The target is a glycosyltransferase family 25 protein from Gammaproteobacteria: MRNLKSIYILSVKGSPRQANFKTFPFKYSFFYAISLDQLDVFDDDASFNKYKRIVRNTEKSCTLSHISIAKDFLGKNHDWLIILEDDAVIVGDFEKLLSSLDNHKFNRPTALIIGHSKTDPRFSIVQRLKQPLYNPFYIGDFRFGKKEVNYIGTVSYILNYPAAQILAKMDRPYWVADDWIEIEKKGINVFHIEENIIYENLDGVSSTGNKVYIRHDIYKKPISNIMSIIYHQVKFFLKEKCHF

The starting design is a 73-residue minibinder: MRYLSEDEAERIARQAEAILNSSDSDSEESIRRLERLYRRAFEYVDNGQVDSPWVQYVIHQARKKIKERRRRR

Predicted structure:
């Protein structure tokens, strides 16, 4: 029995980034971001209380757009919702991953994060050492598990039907779209792929209107990175081997 | 290294704070001035050009004041 999958590409109407998907070999739909004049449902007061900053209009649009994609997906009555942003760059075997979902099932609301918006493939080894995978399991040849991370972007992820139901019910969101810790509090079990297969193209204009490409230079602070790796590897060993 | 726009946003926030603290902060003129200051400063905040927690707080308080005043009308 094969699971049915829906692929959505989140874009902005008229964006030149849509051309990136001309040769995309999978059935998909574009979903256009919520207009900046439709942000009134976003809870500005709760958001400021949480983040101690003003959430930007493009960030609000991103959160509302992901919720709206989830709502649209429910009408299709498919098993897996797969979301890509229009600046997604596929570096892993996306086709093999999609095939691996054909016979896999979770009993709980589940999100599978398969992309990273805040780094690029050149730094993948450093990121994996800083962000070890806890309680690993396989979907086909792909390892998934828990990572102690947040705010790594929404360039690509996958929801099962119950997770999409939870996201679609949100009336007054206050969180930024990649606040995955907050998403877990809503009852969605979040897992991360060990090796990201999708990255955000950091050389262009961000779909949120921000210049986010500056944040990927991990090698500017080599001592800080080495200490971070040591800290997280020791913590990982203690938790996995000693069950702290 | 800061952007030059952060200094301008700070100047705007000081003016907005003065209005928020004034005894006539609810007057129509004070609200109109606050709205103009808010729109200017929000451009810098929305573009990611302002990191100062104090500036962000003042601009948020201005937004709240404007919304509260409009709701009472």
């Amino acid at each position: 029995m094969r699971n049915l999958k829906s692929i959505y590409i989140l874009s902005v109407k008229g964006s030149p980034r849509q051309a990136n998907f001309k040769t995309f070999p999978f059935k998909y739909s574009f979903f256009y971001a919520i207009s900046l004049d439709q942000l009134d449902v976003f809870d500005d007061d709760a958001s400021f209380n949480k983040y101690k900053r003003i959430v930007r209009n493009t960030e609000k649009s991103c959160t509302l757009s992901h919720i709206s994609i989830a709502k649209d997906f429910l009408g299709k009555n498919h098993d897996w919702l797969i979301i890509l942003e229009d600046d997604a760059v596929i570096v892993g075997d996306f086709e093999k991953l999609l095939s691996s979902l054909d016979n896999h099932k979770f009993n709980r609301p589940t999100a599978l994060i398969i992309g990273h918006s805040k780094t690029d493939p050149r730094f993948s080894i450093v990121q994996r050492l800083k962000q070890p995978l806890y309680n690993p399991f396989y979907i086909g040849d792909f390892r998934f598990g828990k990572k102690e991370v947040n705010y790594i972007g929404t360039v690509s992820y996958i929801l099962n039907y119950p997770a999409a139901q939870i996201l679609a019910k949100m009336d007054r969101p206050y969180w930024v779209a990649d606040d995955w810790i907050e998403i877990e509090k809503k009852g969605i079990n979040v897992f991360h792929i060990e090796e990201n297969i999708i990255y955000e193209n950091l050389d262009g204009v961000s779909s949120t209107g921000n210049k986010v490409y500056i944040r990927h230079d991990i090698y500017k602070k080599p001592i800080s990175n080495i200490m971070s790796i040591i800290y997280h590897q020791v913590k990982f060993f203690l938790k996995e081997k000693c069950h702290f | 290294m800061r952007y030059l726009s952060e200094d301008e946003a700070e100047r705007i926030a000081r003016q907005a704070e003065a209005i928020l603290n004034s005894s006539d902060s609810d007057s129509e003129e004070s609200i109109r001035r606050l709205e103009r200051l808010y729109r200017r400063a929000f451009e810098y905040v929305d573009n990611g050009q302002v990191d100062s927690p104090w500036v962000q707080y003042v601009i948020h308080q201005a937004r709240k004041k404007i919304k509260e005043r409009r709701r009472r009308r």

The site comprises target residues D44, D45, F48, N57 and K60 in helices, and R53, I54 and R56 in a loop. The binder meets it with F42, V45 and D46 from helix 2, and Q56, Y57, I59, H60, R63 and K67 from helix 3. All structures and binding outcomes here are computed from modelled interfaces, and none is measured.

Each step is compared with the parent sequence, meaning the best design up to that point. Residues belong to the binder unless marked as the target's.

## Step 1: Q56W

Q56 in helix 3 rests against target R53 and hydrogen-bonds to the backbone of target I54. With tryptophan here, predicted binding is stronger, and Q56W enters the parent sequence. W56 touches both target residues, although the hydrogen bond disappears and H60 loses its contact with target I54. The broad ring probably buries enough surface to outweigh these losses.

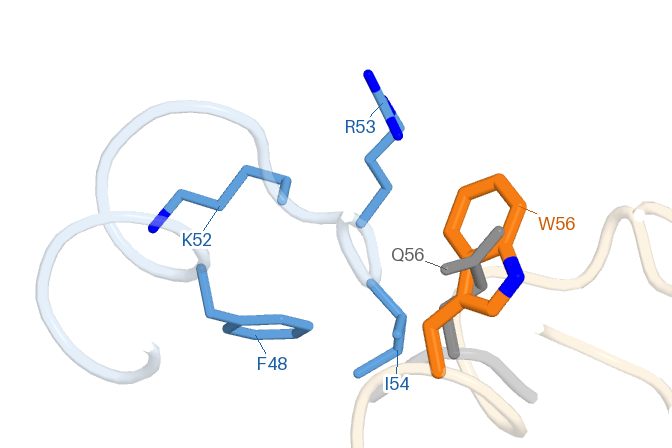
Q56W is shown beside target F48, K52, R53 and I54, with the old side chain gray, the new one orange and target residues blue. In every panel, a dashed line is a polar contact in that particular model; only those that persist from model to model count as bonds in the text.

## Step 2: R63L

Leucine replaces a helix 3 arginine that forms a salt bridge with target D44, close to the like charge of target K60. The variant scores far below the parent sequence and cannot be placed reliably on the target. The salt bridge seems to be worth more than any relief from repulsion.

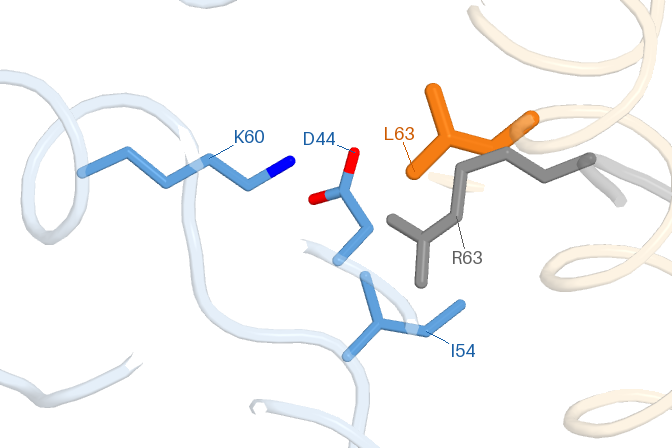
R63L is shown with target D44, I54 and K60.

## Step 3: W56Y+H60Y

Two helix 3 residues become tyrosine: W56, which contacts target R53 and I54, and H60, which lies against target D45 and F48. Predicted binding is much weaker, and the pair is dropped. No dependable binding mode emerges. A larger ring at position 60 may crowd the site, but either mutation could be responsible.

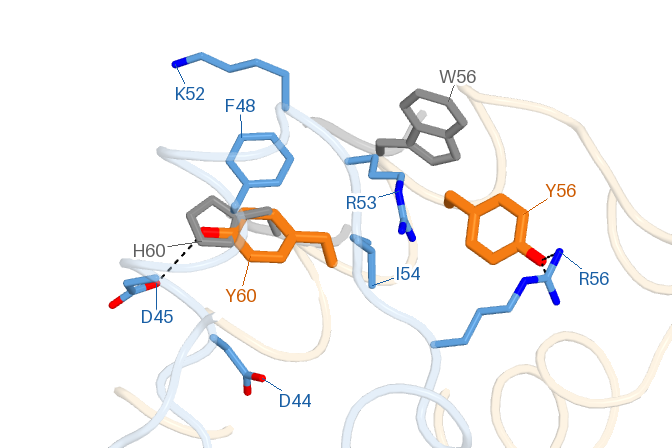
W56Y+H60Y appears among target D44, D45, F48, R53 and I54.

## Step 4: I59L+K64L

In the parent sequence, I59 touches target I54, while K64, further along helix 3, touches target D45. Changing both to leucine gives a far poorer predicted binder, whose position on the target is uncertain. Removing a positive charge beside an aspartate is a plausible cause, though the change of shape at position 59 cannot be excluded.

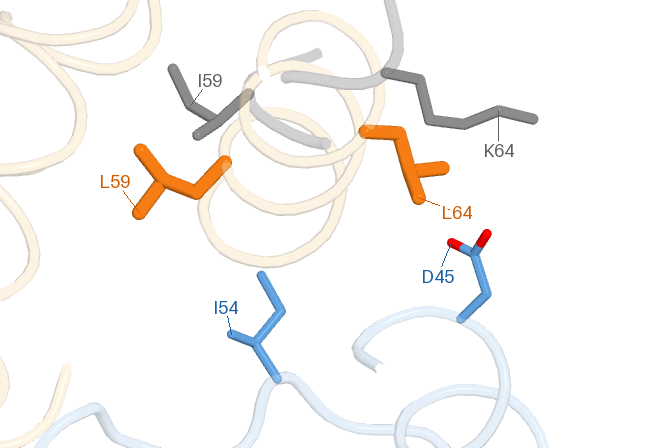
I59L+K64L is drawn with target D45 and I54.

## Step 5: K67Y

Tyrosine takes the place of K67, a helix 3 salt-bridge partner of target D44. This design falls far below the parent sequence, with no well-defined complex. A neutral ring cannot preserve the ion pair, which likely explains the loss.

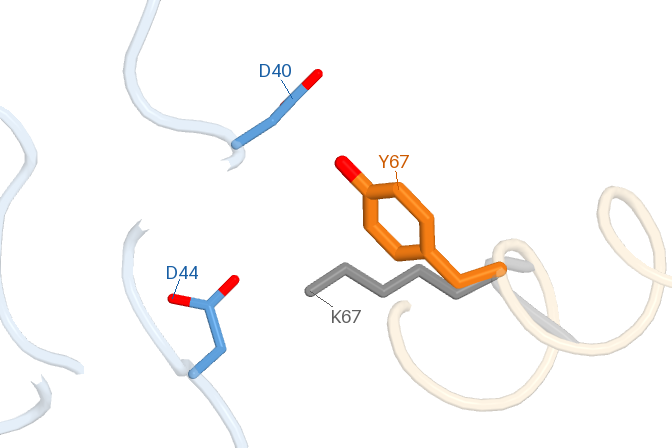
K67Y is laid onto the parent sequence's pose near target D40 and D44.

## Step 6: I59V+K67R

These mutations shorten I59, which contacts target I54, and exchange the lysine paired with target D44 for arginine. The variant scores above the parent sequence, and both are carried forward. V59 still touches target I54, and R67 keeps the salt bridge, so the contacts do not explain the gain. Valine may fit more easily or arginine may pair better, but neither effect is isolated.

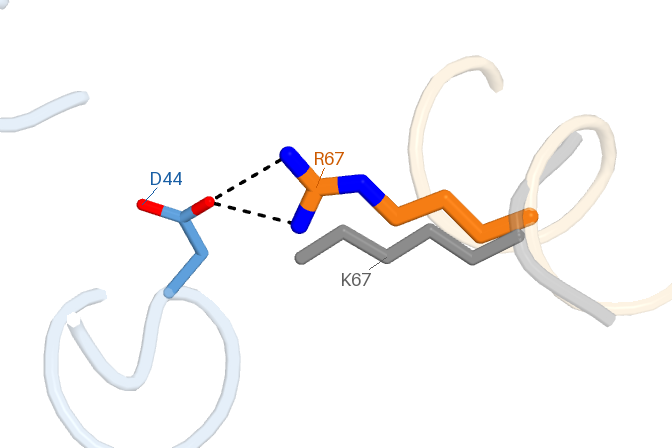
K67R is shown next to target D44.

## Step 7: Y57L+R63Y

On helix 3, Y57 leans against target F48, and R63 pairs with target D44. Predicted binding drops sharply when they become leucine and tyrosine, respectively, and the modelled placement is unreliable. As in step 2, losing the charge at position 63 could be sufficient, so little can be concluded about Y57L.

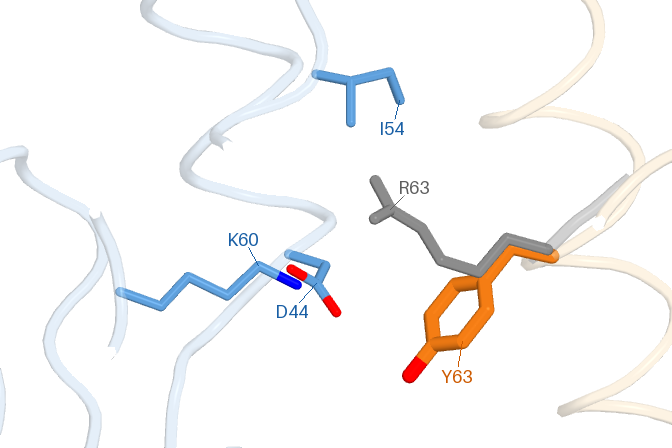
R63Y is overlaid on the parent sequence's pose with target D44, I54 and K60.

## Step 8: F42Y+K64Y

Tyrosines replace F42, which meets target I54 and N57 from helix 2, and K64, the neighbour of target D45. The result is a much poorer predicted binder with no settled orientation. Burying a hydroxyl at position 42 or removing the charge at position 64 could each be costly.

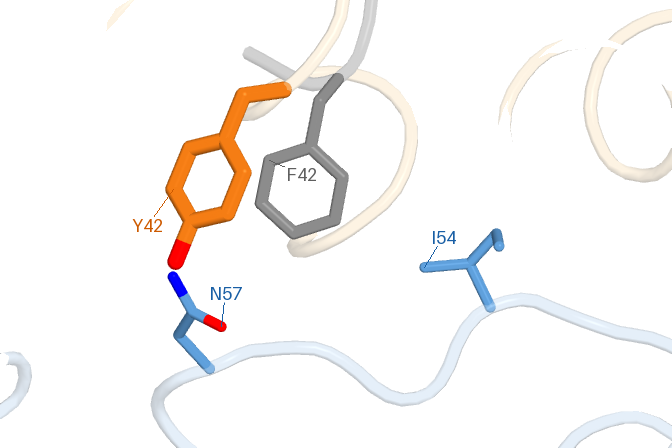
F42Y is superimposed on the parent sequence's pose beside target I54 and N57.

## Step 9: E43P

E43 in helix 2 has no lasting contact with the target. Its proline variant scores far below the parent sequence and yields no trustworthy complex. Proline lacks the backbone hydrogen-bond donor that a helix uses, so it probably distorts the segment carrying F42, V45 and D46.

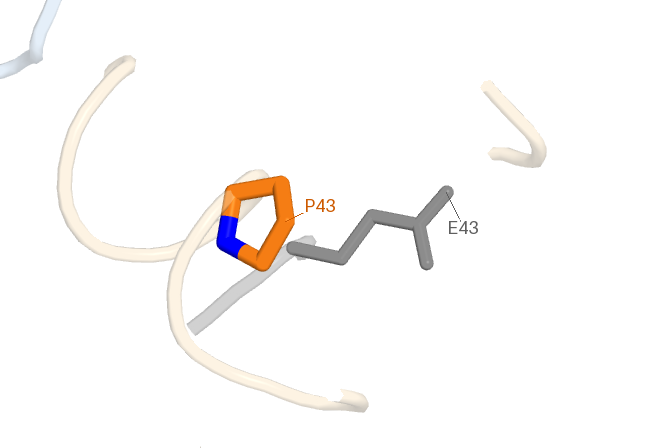
E43P is laid onto the parent sequence's pose, with no target residue near enough to draw.

## Step 10: V45M+Y57F

V45M lengthens a helix 2 side chain touching target I54, and Y57F removes the hydroxyl from the ring against target F48. Predicted binding is far weaker, and the binder's placement is unresolved. Methionine may overfill the space beside target I54, although its effect cannot be separated from that of Y57F.

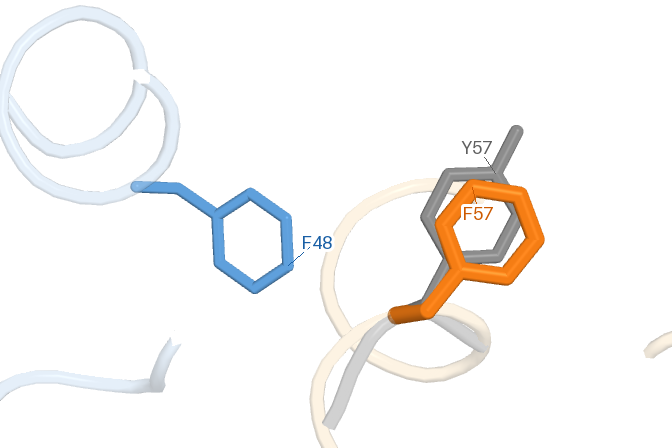
Y57F is overlaid on the parent sequence's pose beside target F48.

## Step 11: Y57I

Here Y57, the partner of target F48, changes alone to isoleucine. The design is a far poorer predicted binder and has no reliable bound arrangement. Isoleucine branches close to the backbone, and that shape may suit this helical position poorly or fail to reach target F48.

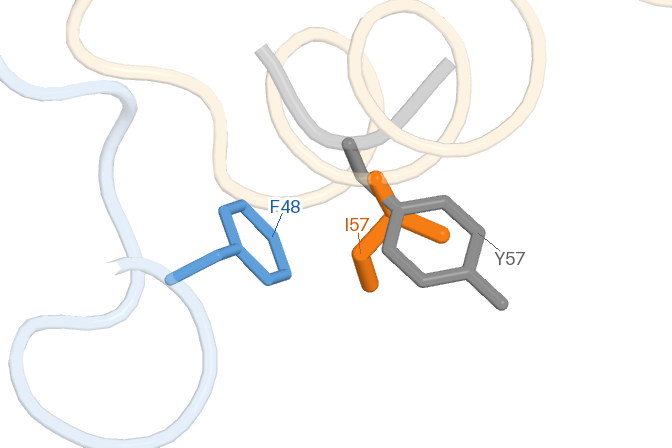
Y57I is shown with target F48.

## Step 12: K64H

Histidine replaces K64 alongside target D45. The score falls far below that of the parent sequence, and no convincing complex forms in the model. This single mutation suggests that a long, positive side chain matters beside the aspartate, since histidine is shorter and mostly neutral. Steps 4 and 8 fit that reading.

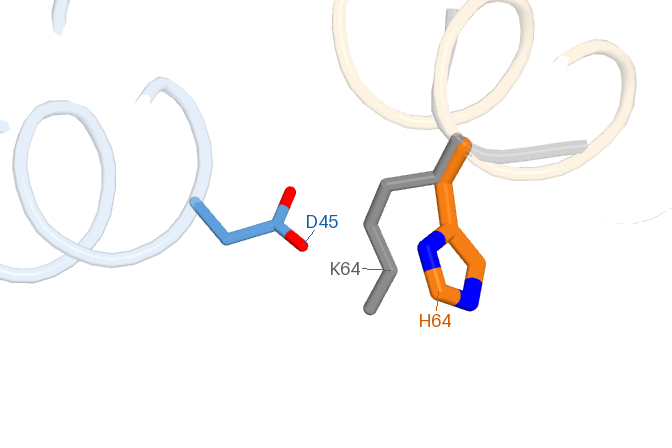
K64H is placed on the parent sequence's pose next to target D45.

## Step 13: D46E

D46 in helix 2 contacts target R56 and N57 and hydrogen-bonds to the latter's backbone. Extending it to glutamate makes predicted binding much weaker, and the mutation is discarded. E46 nevertheless retains those interactions and adds hydrogen bonds with target R56 and the backbone of target T58. The contacts do not account for the loss, though accommodating the longer side chain may introduce strain.

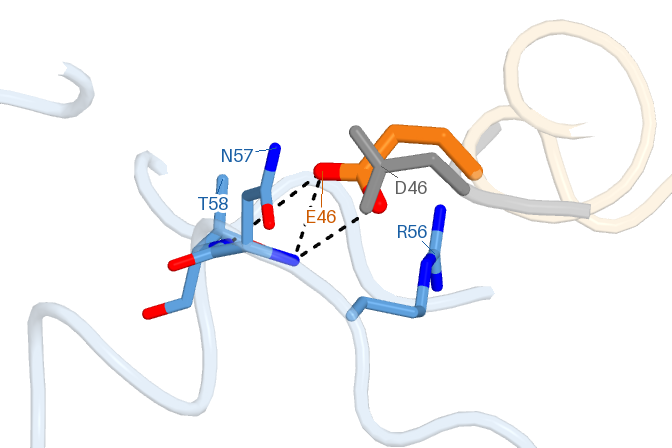
D46E appears with target R56, N57 and T58.

## Step 14: W56H

W56, lying against target R53 and I54, becomes histidine. The variant is a better predicted binder and becomes the parent sequence. H56 keeps both contacts and restores the hydrogen bond to the backbone of target I54. It appears to combine the ring contact of tryptophan with the polar interaction of the original glutamine.

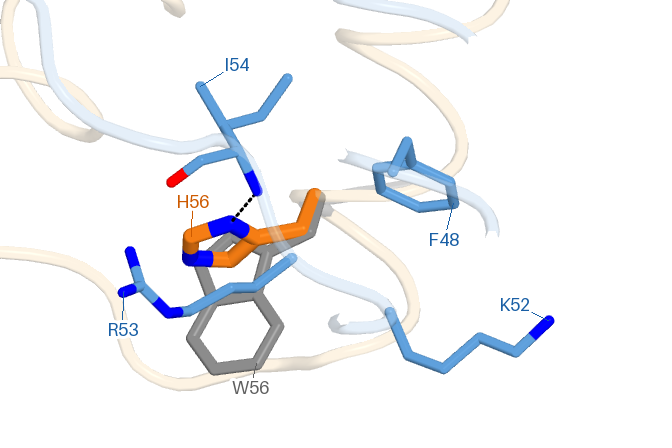
W56H is drawn with target F48, K52, R53 and I54.

## Step 15: D46Y

Tyrosine replaces D46, which sits by target R56 and bonds to the backbone of target N57. This variant scores far below the parent sequence. Y46 touches target I54 and N57 but loses the hydrogen bond and the contact with target R56, while F42 loses contact with target I54. The bulky ring probably disrupts the seating of helix 2.

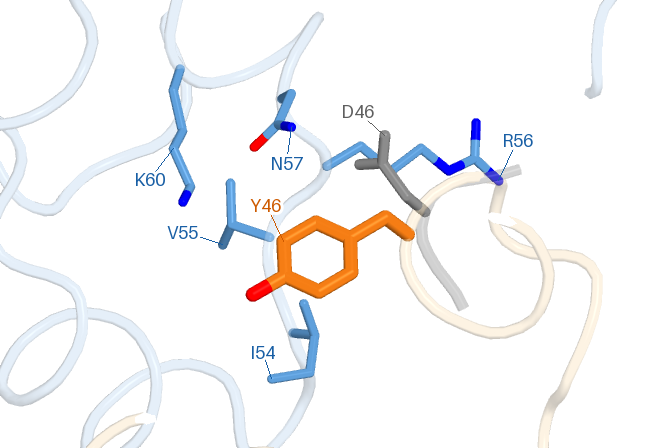
D46Y is shown among target I54, V55, R56, N57 and K60.

## Step 16: N47R+Y57K

Positive side chains replace N47, which makes no consistent target contact from helix 2, and Y57, which adjoins target F48. Predicted binding is essentially unchanged, and the parent sequence stays. R47 only grazes target R56, and K57 just brushes target F48. Position 57 may accept a flexible lysine more readily than isoleucine, unless N47R is offsetting a loss.

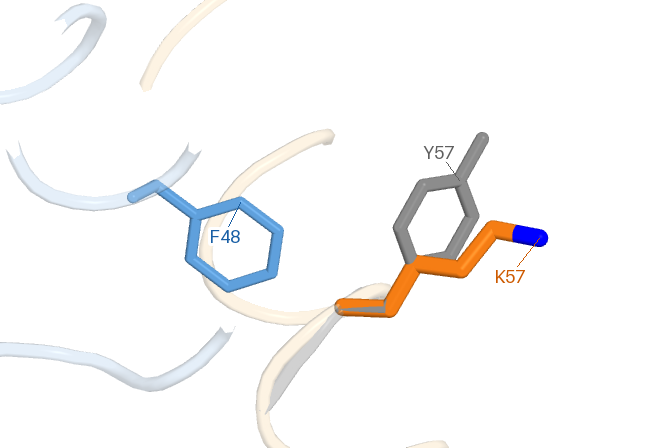
Y57K is shown beside target F48.

## Step 17: N47Q+R67K

N47, without a steady partner, becomes glutamine, while R67, paired with target D44 near target K60, reverts to lysine. The variant scores about level with the parent sequence and is not adopted. Q47 gains no stable contact, and K67 keeps the salt bridge without the close approach to target K60. Either positive residue seems adequate, which hints, without proving it, that I59V contributes to the gain in step 6.

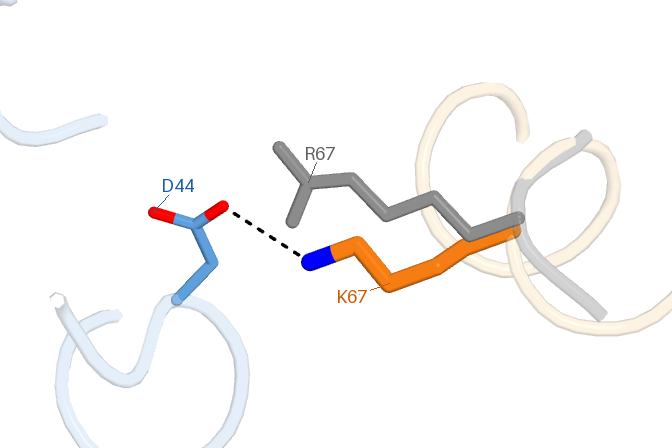
R67K is drawn next to target D44.

## The resulting design

The best design carries Q56H+I59V+K67R. Its predicted binding is far stronger than that of the starting design, and its interface is modelled with confidence.

Its sequence is: MRYLSEDEAERIARQAEAILNSSDSDSEESIRRLERLYRRAFEYVDNGQVDSPWVHYVVHQARKKIRERRRRR

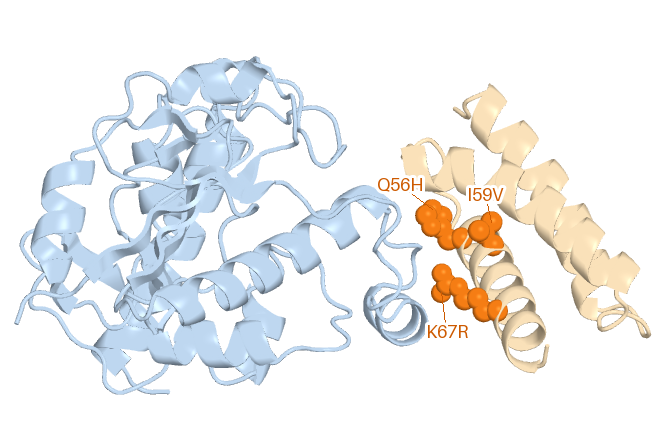
The whole final complex is shown with the target pale blue, the binder pale orange and side chains that differ from the start as orange spheres.

## What the predictions favor

Around target I54, the predictions favor a hydrophobic cluster of F42, V45 and V59, although none of these positions is varied alone. Position 56 does best with histidine, a compact ring that touches target R53 and I54 while hydrogen-bonding to the loop backbone. At position 46, a short aspartate bonded to the backbone of target N57 is strongly preferred to glutamate or tyrosine.

Opposite target D44 and D45, the favored designs keep long, positive side chains: R63, K64, and arginine or lysine at position 67. Y57 and H60 cover target F48, with lysine a possible alternative at position 57 in the company of N47R.

The predictions argue against removing the charge at position 63, 64 or 67, enlarging D46, placing isoleucine at position 57, or interrupting helix 2 with proline, even at a position that does not touch the target.